The starting design is a nanobody (VHH) modelled against a DUF559 domain-containing protein from Lacibacter luteus. Every structure shown and every effect on binding described here comes from prediction, not from laboratory testing.

Target sequence: MFEGANPIVFELAKELRRNMTVAEQKLWSHLKQGIGGFKFRRQHPLKNYIADFYCHKLKFVIEADGGIHNKPEVKEYDAIREQNLNEWGYEVVRFTNEQIFKDEEKVIRRIADIIDELKNKR

Starting nanobody: QVQLVESGGGLVQAGDSLRLSCAASGRTSDIELMAWFRQAPGKEREFVAAIRLSYGTTYYADSVRGRFTISKDNAKNTVNLRMNSLKSEDTAIYYCAADEFFSGLFRRLRENDYYWGQGTQVTVSS

Backbone model:
Amino acid sequence: MFEGANPIVFELAKELRRNMTVAEQKLWSHLKQGIGGFKFRRQHPLKNYIADFYCHKLKFVIEADGGIHNKPEVKEYDAIREQNLNEWGYEVVRFTNEQIFKDEEKVIRRIADIIDELKNKR
Amino acid sequence: QVQLVESGGGLVQAGDSLRLSCAASGRTSDIELMAWFRQAPGKEREFVAAIRLSYGTTYYADSVRGRFTISKDNAKNTVNLRMNSLKSEDTAIYYCAADEFFSGLFRRLRENDYYWGQGTQVTVSS
Repeated sequence: MFEGANPIVFELAKELRRNMTVAEQKLWSHLKQGIGGFKFRRQHPLKNYIADFYCHKLKFVIEADGGIHNKPEVKEYDAIREQNLNEWGYEVVRFTNEQIFKDEEKVIRRIADIIDELKNKR
Repeated sequence: QVQLVESGGGLVQAGDSLRLSCAASGRTSDIELMAWFRQAPGKEREFVAAIRLSYGTTYYADSVRGRFTISKDNAKNTVNLRMNSLKSEDTAIYYCAADEFFSGLFRRLRENDYYWGQGTQVTVSS
């Protein structure tokens, strides 16, 4: 179910699923039926992290970014988190809220393109 | 939407250094990744180096790691490639590329995912 996530992270994921942001809701409206036959879960625990959207079959993580970019400690945390996920074999893509709201078609097309690439890596 | 202009190419001797620059204009606020690719005669375009703009993280192809350095100019939408210890194998057209998104697939050539410059020739003679 979750890849080594501890129980506290699992409980936090349940709370996050109840309180998705508007951007996350918009993205989920495209992902909930699957893309290319691949299903996503939302707010899914992965070890000590919570993925916004996760496709287990592809080890593919999609993140909606809330927009705190210039604070050094936030940038360092995000970089370490992404590096750890990559080292554990996950592919990660991140979209800003602005991209999700204003470039929705481009975002979905990029997700589909990444799915196509990942299914061929098997 | 985004225009990229490379500069700094030229003819140099093996062992020399060269600095390429890529200036981005247009809708640059959405660009997350700037990269350099190169294409030698008769070969496919290949990844050289990239920088993730929001995080400052840099990435290199194995063939250039330790010799090339990618960096961004603090005041401008300009990315530089410092190429040291040049070899004849580095002879190619060097292309600047930009992507609005970041994923671990940036090393793979996906032409439709990038905005491209026109390229700048680097020739390294023995």

Residues are numbered sequentially along each chain, not by an antibody scheme. The binder's CDR3 makes most of the contacts, lying along the target's strand from Glu91 to Phe95 and the helix bearing its Lys106, Arg110 and Glu117. CDR2 meets another target helix at Lys75, Asp78 and Glu82, while CDR1 approaches the target's Asp103. Each mutant is compared with the baseline, the best design so far.

## Mutant 1

Problem: The binder's Tyr55, in CDR2, rests on the target's Lys75 and Asp78, and its Tyr115, in CDR3, grazes target Lys106. What does Y55N/Y115R do?

Solution: The predicted effect is strongly negative, and the model finds no reliable pose. Asparagine may cover the helix poorly, or arginine may repel Lys106.

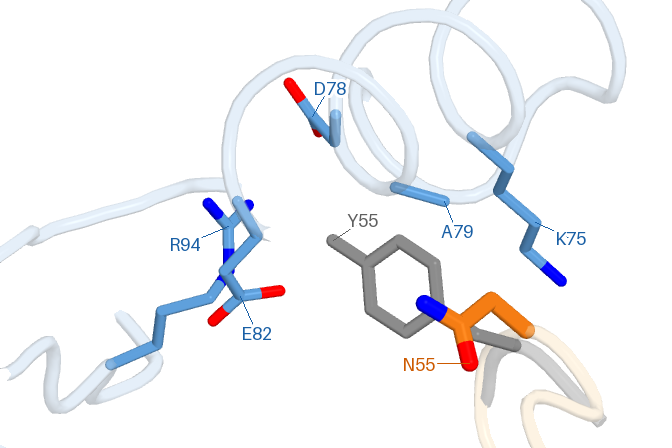
Y55N near target Lys75, Asp78 and Glu82, with the old side chain gray, the new one orange and target residues blue. Dashes in these pictures mark polar contacts in a single prediction; the text follows the consensus of the predictions, so the two can differ.

## Mutant 2

Problem: In CDR3, Phe102 lies against target Glu82, while the binder's Asp113 forms a salt bridge and a backbone hydrogen bond with target Arg110. How does F102H/D113K fare?

Solution: It underperforms badly in silico, with no dependable placement. Lysine turns an attraction to target Arg110 into a likely repulsion, though the histidine may also contribute.

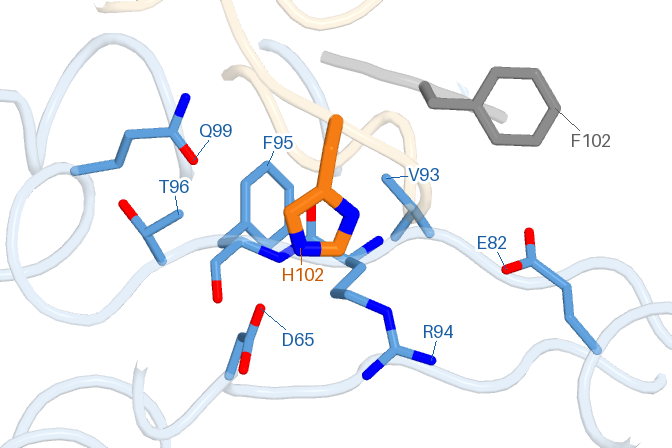
F102H laid onto the earlier pose, near target Glu82, Val93 and Arg94.

## Mutant 3

Problem: The binder's Phe101 nestles among target Phe95, Gln99, Lys106, Val107 and Arg110. Its Gly104 makes a backbone hydrogen bond to target Glu91. What follows from F101M/G104Y?

Solution: The pair is predicted to be very damaging, leaving the pose uncertain. Flexible methionine may fill the pocket less well than a flat ring, and tyrosine may be too bulky beside the strand.

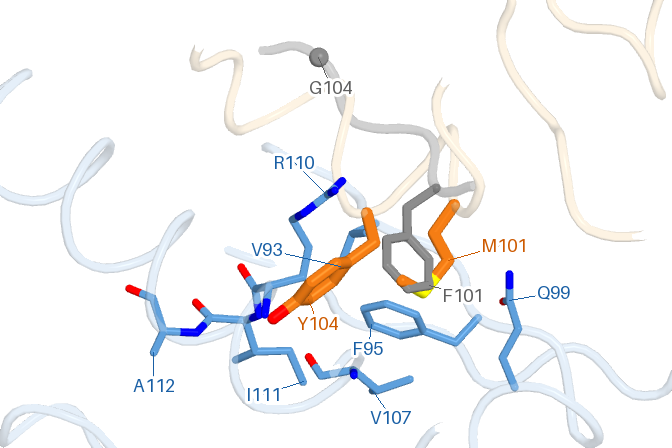
F101M/G104Y laid onto the earlier pose, near target Val93, Phe95, Val107 and Arg110.

## Mutant 4

Problem: The binder's Arg107 has no steady partner, while its Arg110 forms salt bridges with target Asp113 and Glu117. What is the effect of R107W/R110K?

Solution: Predicted affinity increases, and this becomes the baseline. Lys110 lies against target Asp113 and pairs with both it and Asp116, while Trp107 makes no lasting contact. Elsewhere, binder Leu109 meets target Arg110 and binder Leu105 leaves target Ile114. Lysine may suit this acidic patch, but tryptophan could also help by shaping the loop.

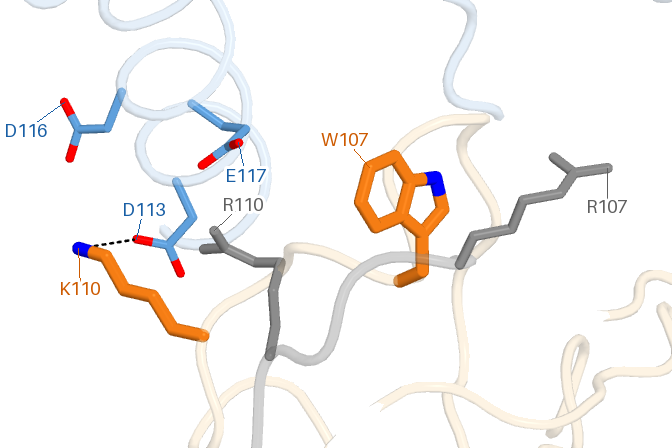
R107W/R110K with target Asp113, Asp116 and Glu117.

## Mutant 5

Problem: Binder Phe102 now only brushes target Glu82 and the strand from Val92 to Arg94, and binder Ser103 sits on target Val93. How does F102H/S103T compare?

Solution: The model makes it less likely to bind. Yet His102 hydrogen-bonds to Glu82, presses against Glu82 and Arg94, and pairs backbones with Arg94, while Thr103 stays on Val93. These contacts do not explain the decline.

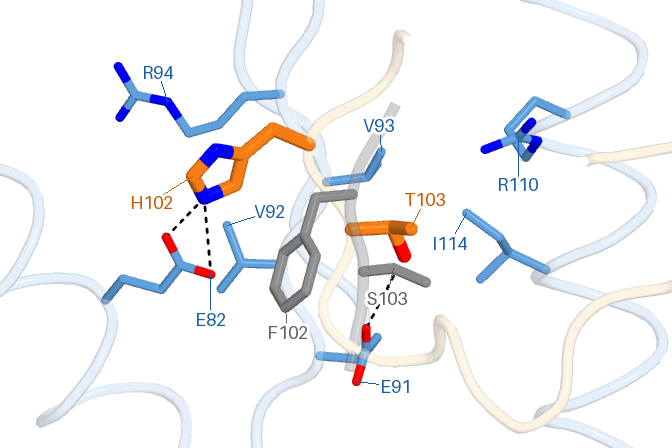
F102H/S103T near target Glu82, Val93 and Arg94.

## Mutant 6

Problem: Thr57, in CDR2, has no regular contact, and binder Phe102 skims target Glu82 and the strand. What happens with T57I/F102H?

Solution: The predicted effect is negative. Ile57 reaches target Ala79, His102 again bonds to Glu82 and Arg94, and binder Leu105 regains target Ile114. Histidine is common to this mutant and the previous one, so partly burying a more polar ring may cost more than its hydrogen bonds repay.

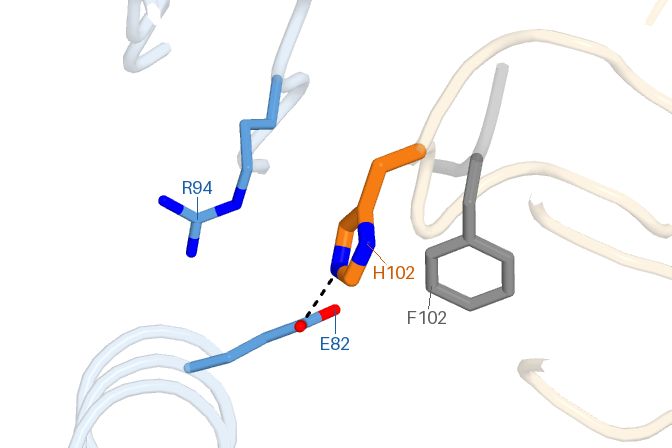
F102H with target Glu82 and Arg94.

## Mutant 7

Problem: The binder's Leu105 lies against target Glu91 and Leu118, with a backbone hydrogen bond to Glu91. Its Asp113 still pairs with target Arg110. What does L105N/D113L bring?

Solution: Predicted affinity decreases sharply, and no convincing pose emerges. Polar asparagine is probably a poor partner for Leu118. Leucine at 113 also gives up a salt bridge, so the cause is unresolved.

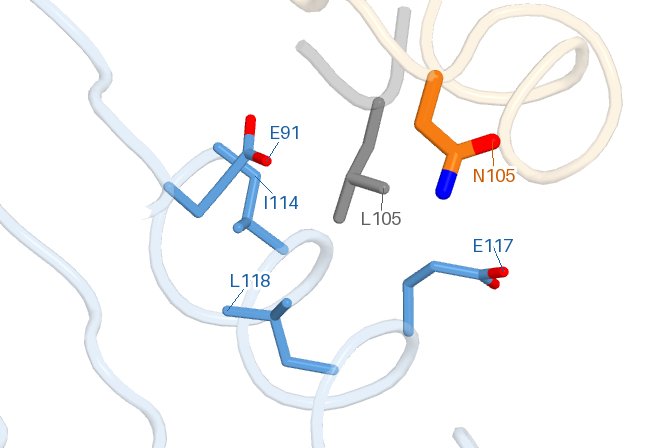
L105N laid onto the earlier pose, near target Glu91, Ile114, Glu117 and Leu118.

## Mutant 8

Problem: Binder Gly104 holds target Glu91 through its backbone. Binder Asp113 pairs with target Arg110 but also lies near the like-charged target Asp113. How does G104T/D113T perform?

Solution: It outperforms the baseline in silico and replaces it. Thr104 keeps the backbone bond and adds packing and another hydrogen bond to Glu91, while Thr113 only grazes Arg110. A small hydroxyl-bearing side chain may fit the strand where tyrosine could not, and removing the aspartate may ease repulsion. Its salt bridge is dispensable here, so losing that alone is unlikely to explain mutants 2 and 7.

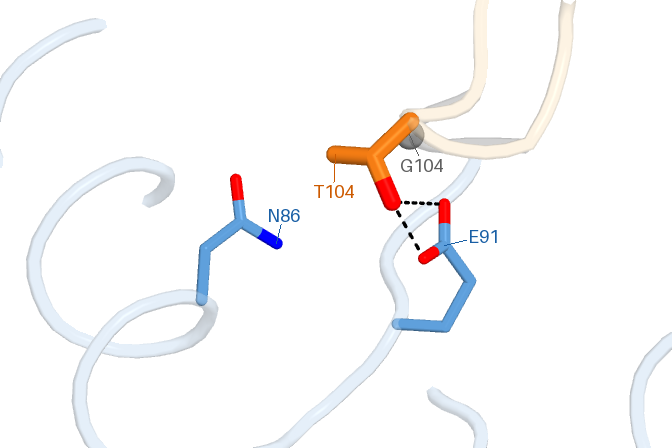
G104T with target Asn86 and Glu91.

## Mutant 9

Problem: Binder Phe102 lightly contacts target Glu82, Val92 and Val93, and binder Ser103 lightly contacts target Glu91, Val92 and Ile114. What comes of F102I/S103A?

Solution: This mutant is far less likely to bind, by the model. Ile102 remains loosely engaged and Ala103 settles on Val93. Binder Thr104 trades packing on Glu91 for contacts with target Asn86 and the Val92 backbone. Such modest rearrangements hardly account for the drop, though the phenylalanine ring may support the loop's shape.

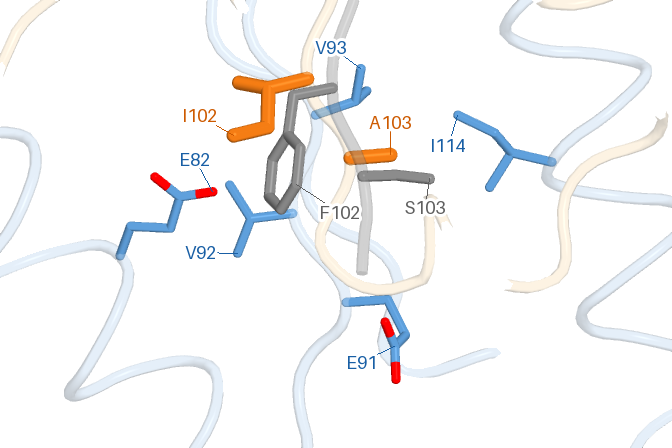
F102I/S103A near target Glu82, Val92, Val93 and Ile114.

## Mutant 10

Problem: The binder's Ser103 grazes the target strand, and its Arg108 forms a salt bridge with target Glu117. What does S103G/R108V do?

Solution: It underperforms in silico. Gly103 skims Val92 and Val93, and Val108 hardly reaches Glu117. Binder Thr104 loses its packing and backbone bond to Glu91, although CDR2 gains hydrogen bonds to target Lys75 and Asp78. The missing salt bridge is a plausible cause, as is a loop loosened by glycine.

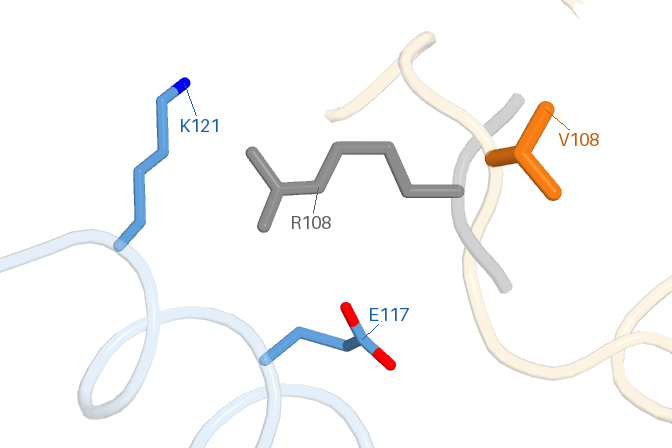
R108V with target Glu117 and Lys121.

## Mutant 11

Problem: Arg52, in CDR2, pairs with target Glu82 while lying close to target Arg94, and binder Phe101 occupies the pocket by target Phe95 and Val107. How does R52I/F101V fare?

Solution: The predicted effect is severely negative, with no trustworthy pose. Isoleucine cannot form the salt bridge, and valine probably leaves much of the pocket empty. Either loss might suffice.

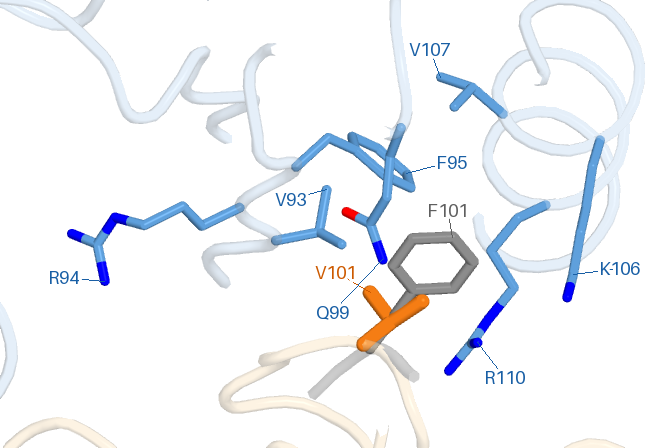
F101V near target Phe95, Gln99, Lys106, Val107 and Arg110.

## Mutant 12

Problem: Binder Tyr55 now rests on target Asp78 and Ala79, and binder Phe101 remains in its pocket. What is expected of Y55N/F101Q?

Solution: The model rates it highly damaging and cannot settle on a placement. Glutamine would put a polar amide against hydrophobic Phe95 and Val107. However, Y55N also appears in mutant 1 and may share responsibility.

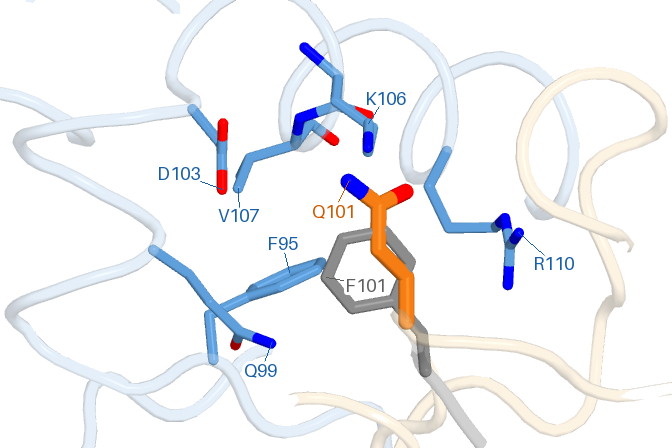
F101Q laid onto the earlier pose, near target Phe95, Gln99, Val107 and Arg110.

## Mutant 13

Problem: With binder Tyr55 on target Asp78 and Ala79, and binder Thr57 making no steady contact, what does Y55Q/T57I do?

Solution: The pair is predicted to be advantageous and becomes the baseline. Gln55 lies against target Lys75, and Ile57 takes over Ala79. In CDR3, Phe102 pairs backbones with target Arg94, Ser103 rests on Val93, and Thr104 shifts its packing from Glu91 to Asn86, losing its backbone bond to Glu91.

Position 55 evidently needs no ring, and glutamine may reach where the shorter asparagine cannot. Isoleucine makes a natural partner for alanine's methyl group, which suggests that histidine caused the decline in mutant 6. Neither change is tested alone.

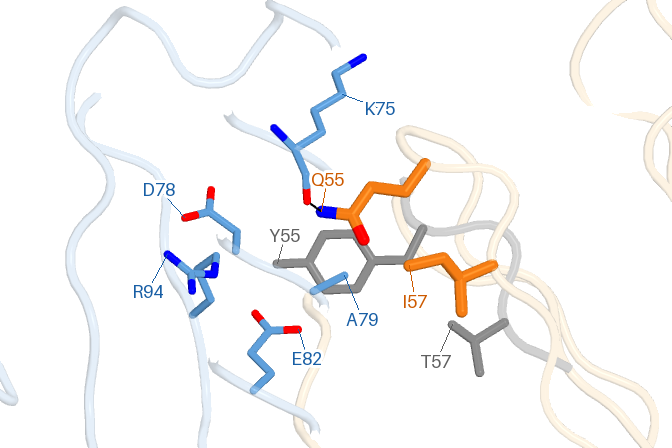
Y55Q/T57I near target Lys75, Asp78 and Ala79.

## Mutant 14

Problem: Asp30, in CDR1, has no stable contact at this stage, and binder Ser103 sits on target Val93. What follows from D30E/S103E?

Solution: Predicted affinity decreases greatly, and the pose shifts. Glu30 pairs with target Lys106 but approaches the like-charged target Asp103. Binder Glu103 lies against target Val93 and Ile114 and pairs with target Arg110, while binder Arg108 loses Glu117. Fitting a long, charged side chain against that hydrophobic surface may displace the loop, outweighing the new salt bridges.

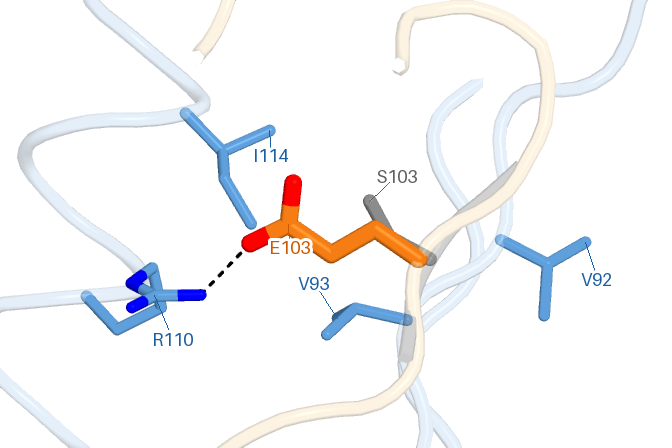
S103E with target Val92, Val93, Arg110 and Ile114.

## Mutant 15

Problem: Binder Asp30 still lacks a partner, and binder Phe102 shares a backbone hydrogen bond with target Arg94. How does D30E/F102D compare?

Solution: It falls far below the baseline in silico, and its placement is unreliable. Aspartate at 102 would bring negative charge close to target Glu82 while removing the ring. D30E, also present in the previous mutant, cannot be ruled out.

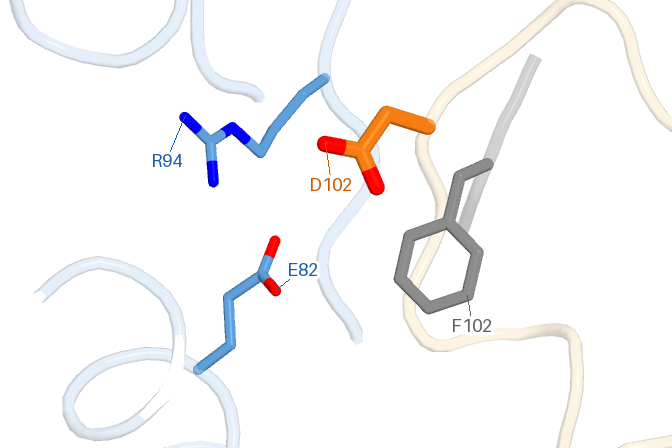
F102D with target Glu82 and Arg94.

## Mutant 16

Problem: Binder Ile57 covers target Ala79. Binder Glu100, though near target Asp103, forms a salt bridge with target Lys106 and a backbone hydrogen bond to Gln99. What does I57R/E100T do?

Solution: By the model, binding becomes much less likely. The pose moves, neither new residue keeps a steady contact, and binder Arg108 parts from target Glu117. Giving up both a hydrophobic contact and a charge pair probably leaves the loops poorly anchored.

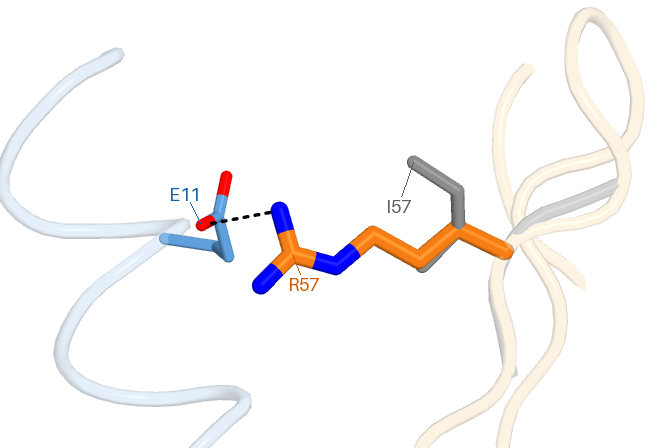
I57R near target Glu11, with the old binder laid onto the new pose.

## Mutant 17

Problem: The binder's Arg52 pairs with target Glu82, and its Phe102 bonds to the backbone of target Arg94. What is the effect of R52T/F102L?

Solution: The changes are predicted to be very damaging, and no clear pose results. Threonine cannot replace the charge pair, echoing mutant 11. Leucine could in principle keep a backbone bond, but may not hold the loop as the ring does.

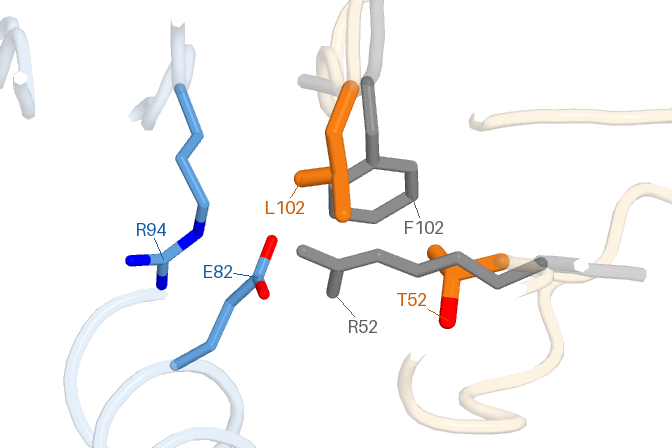
R52T/F102L with target Glu82 and Arg94.

## What the target wants

The best design overall is mutant 13, which carries Y55Q/T57I/G104T/R107W/R110K/D113T. It far outperforms the starting design in silico, and its interface is predicted with confidence.

Final nanobody: QVQLVESGGGLVQAGDSLRLSCAASGRTSDIELMAWFRQAPGKEREFVAAIRLSQGITYYADSVRGRFTISKDNAKNTVNLRMNSLKSEDTAIYYCAADEFFSTLFWRLKENTYYWGQGTQVTVSS

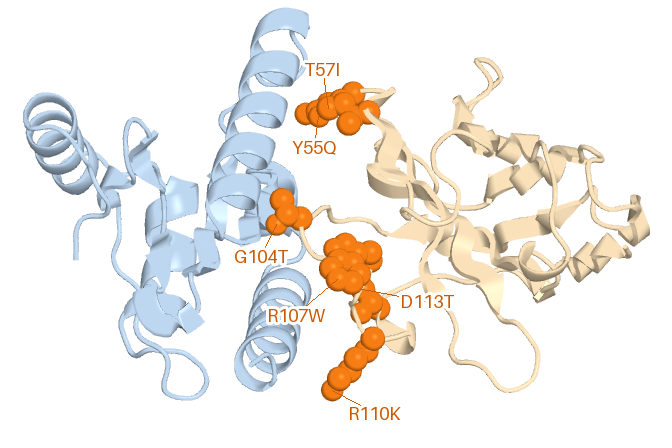
The final complex, with the target pale blue, the binder pale orange and side chains that differ from the start as orange spheres.

Because all changes come in pairs, preferences at single positions are inferences. The predictions favor a CDR3 with phenylalanine at 101, filling the target's Phe95 and Val107 pocket, and at 102, beside the strand. They favor small serine at 103 on target Val93, threonine at 104 hydrogen-bonding to target Glu91 and Val92, and leucine at 105 against target Ile114 and Leu118.

Around this core, the favored charge pairs join binder Arg52 to target Glu82, binder Asp99 to target Arg110, binder Glu100 to target Lys106, and binder Arg108 to target Glu117. In CDR2, glutamine at 55 and isoleucine at 57 suit the target helix at Lys75 and Ala79. Trp107, Lys110 and Thr113 are carried along in the binder without notable contacts in the final model.

The predictions argue against replacing either phenylalanine, placing acids at binder positions 102 or 103, putting a bulky ring at 104, or removing the charge from 52, 100 or 108. Extra hydrogen bonds and salt bridges do not by themselves raise predicted affinity, especially when the loop must move to make them.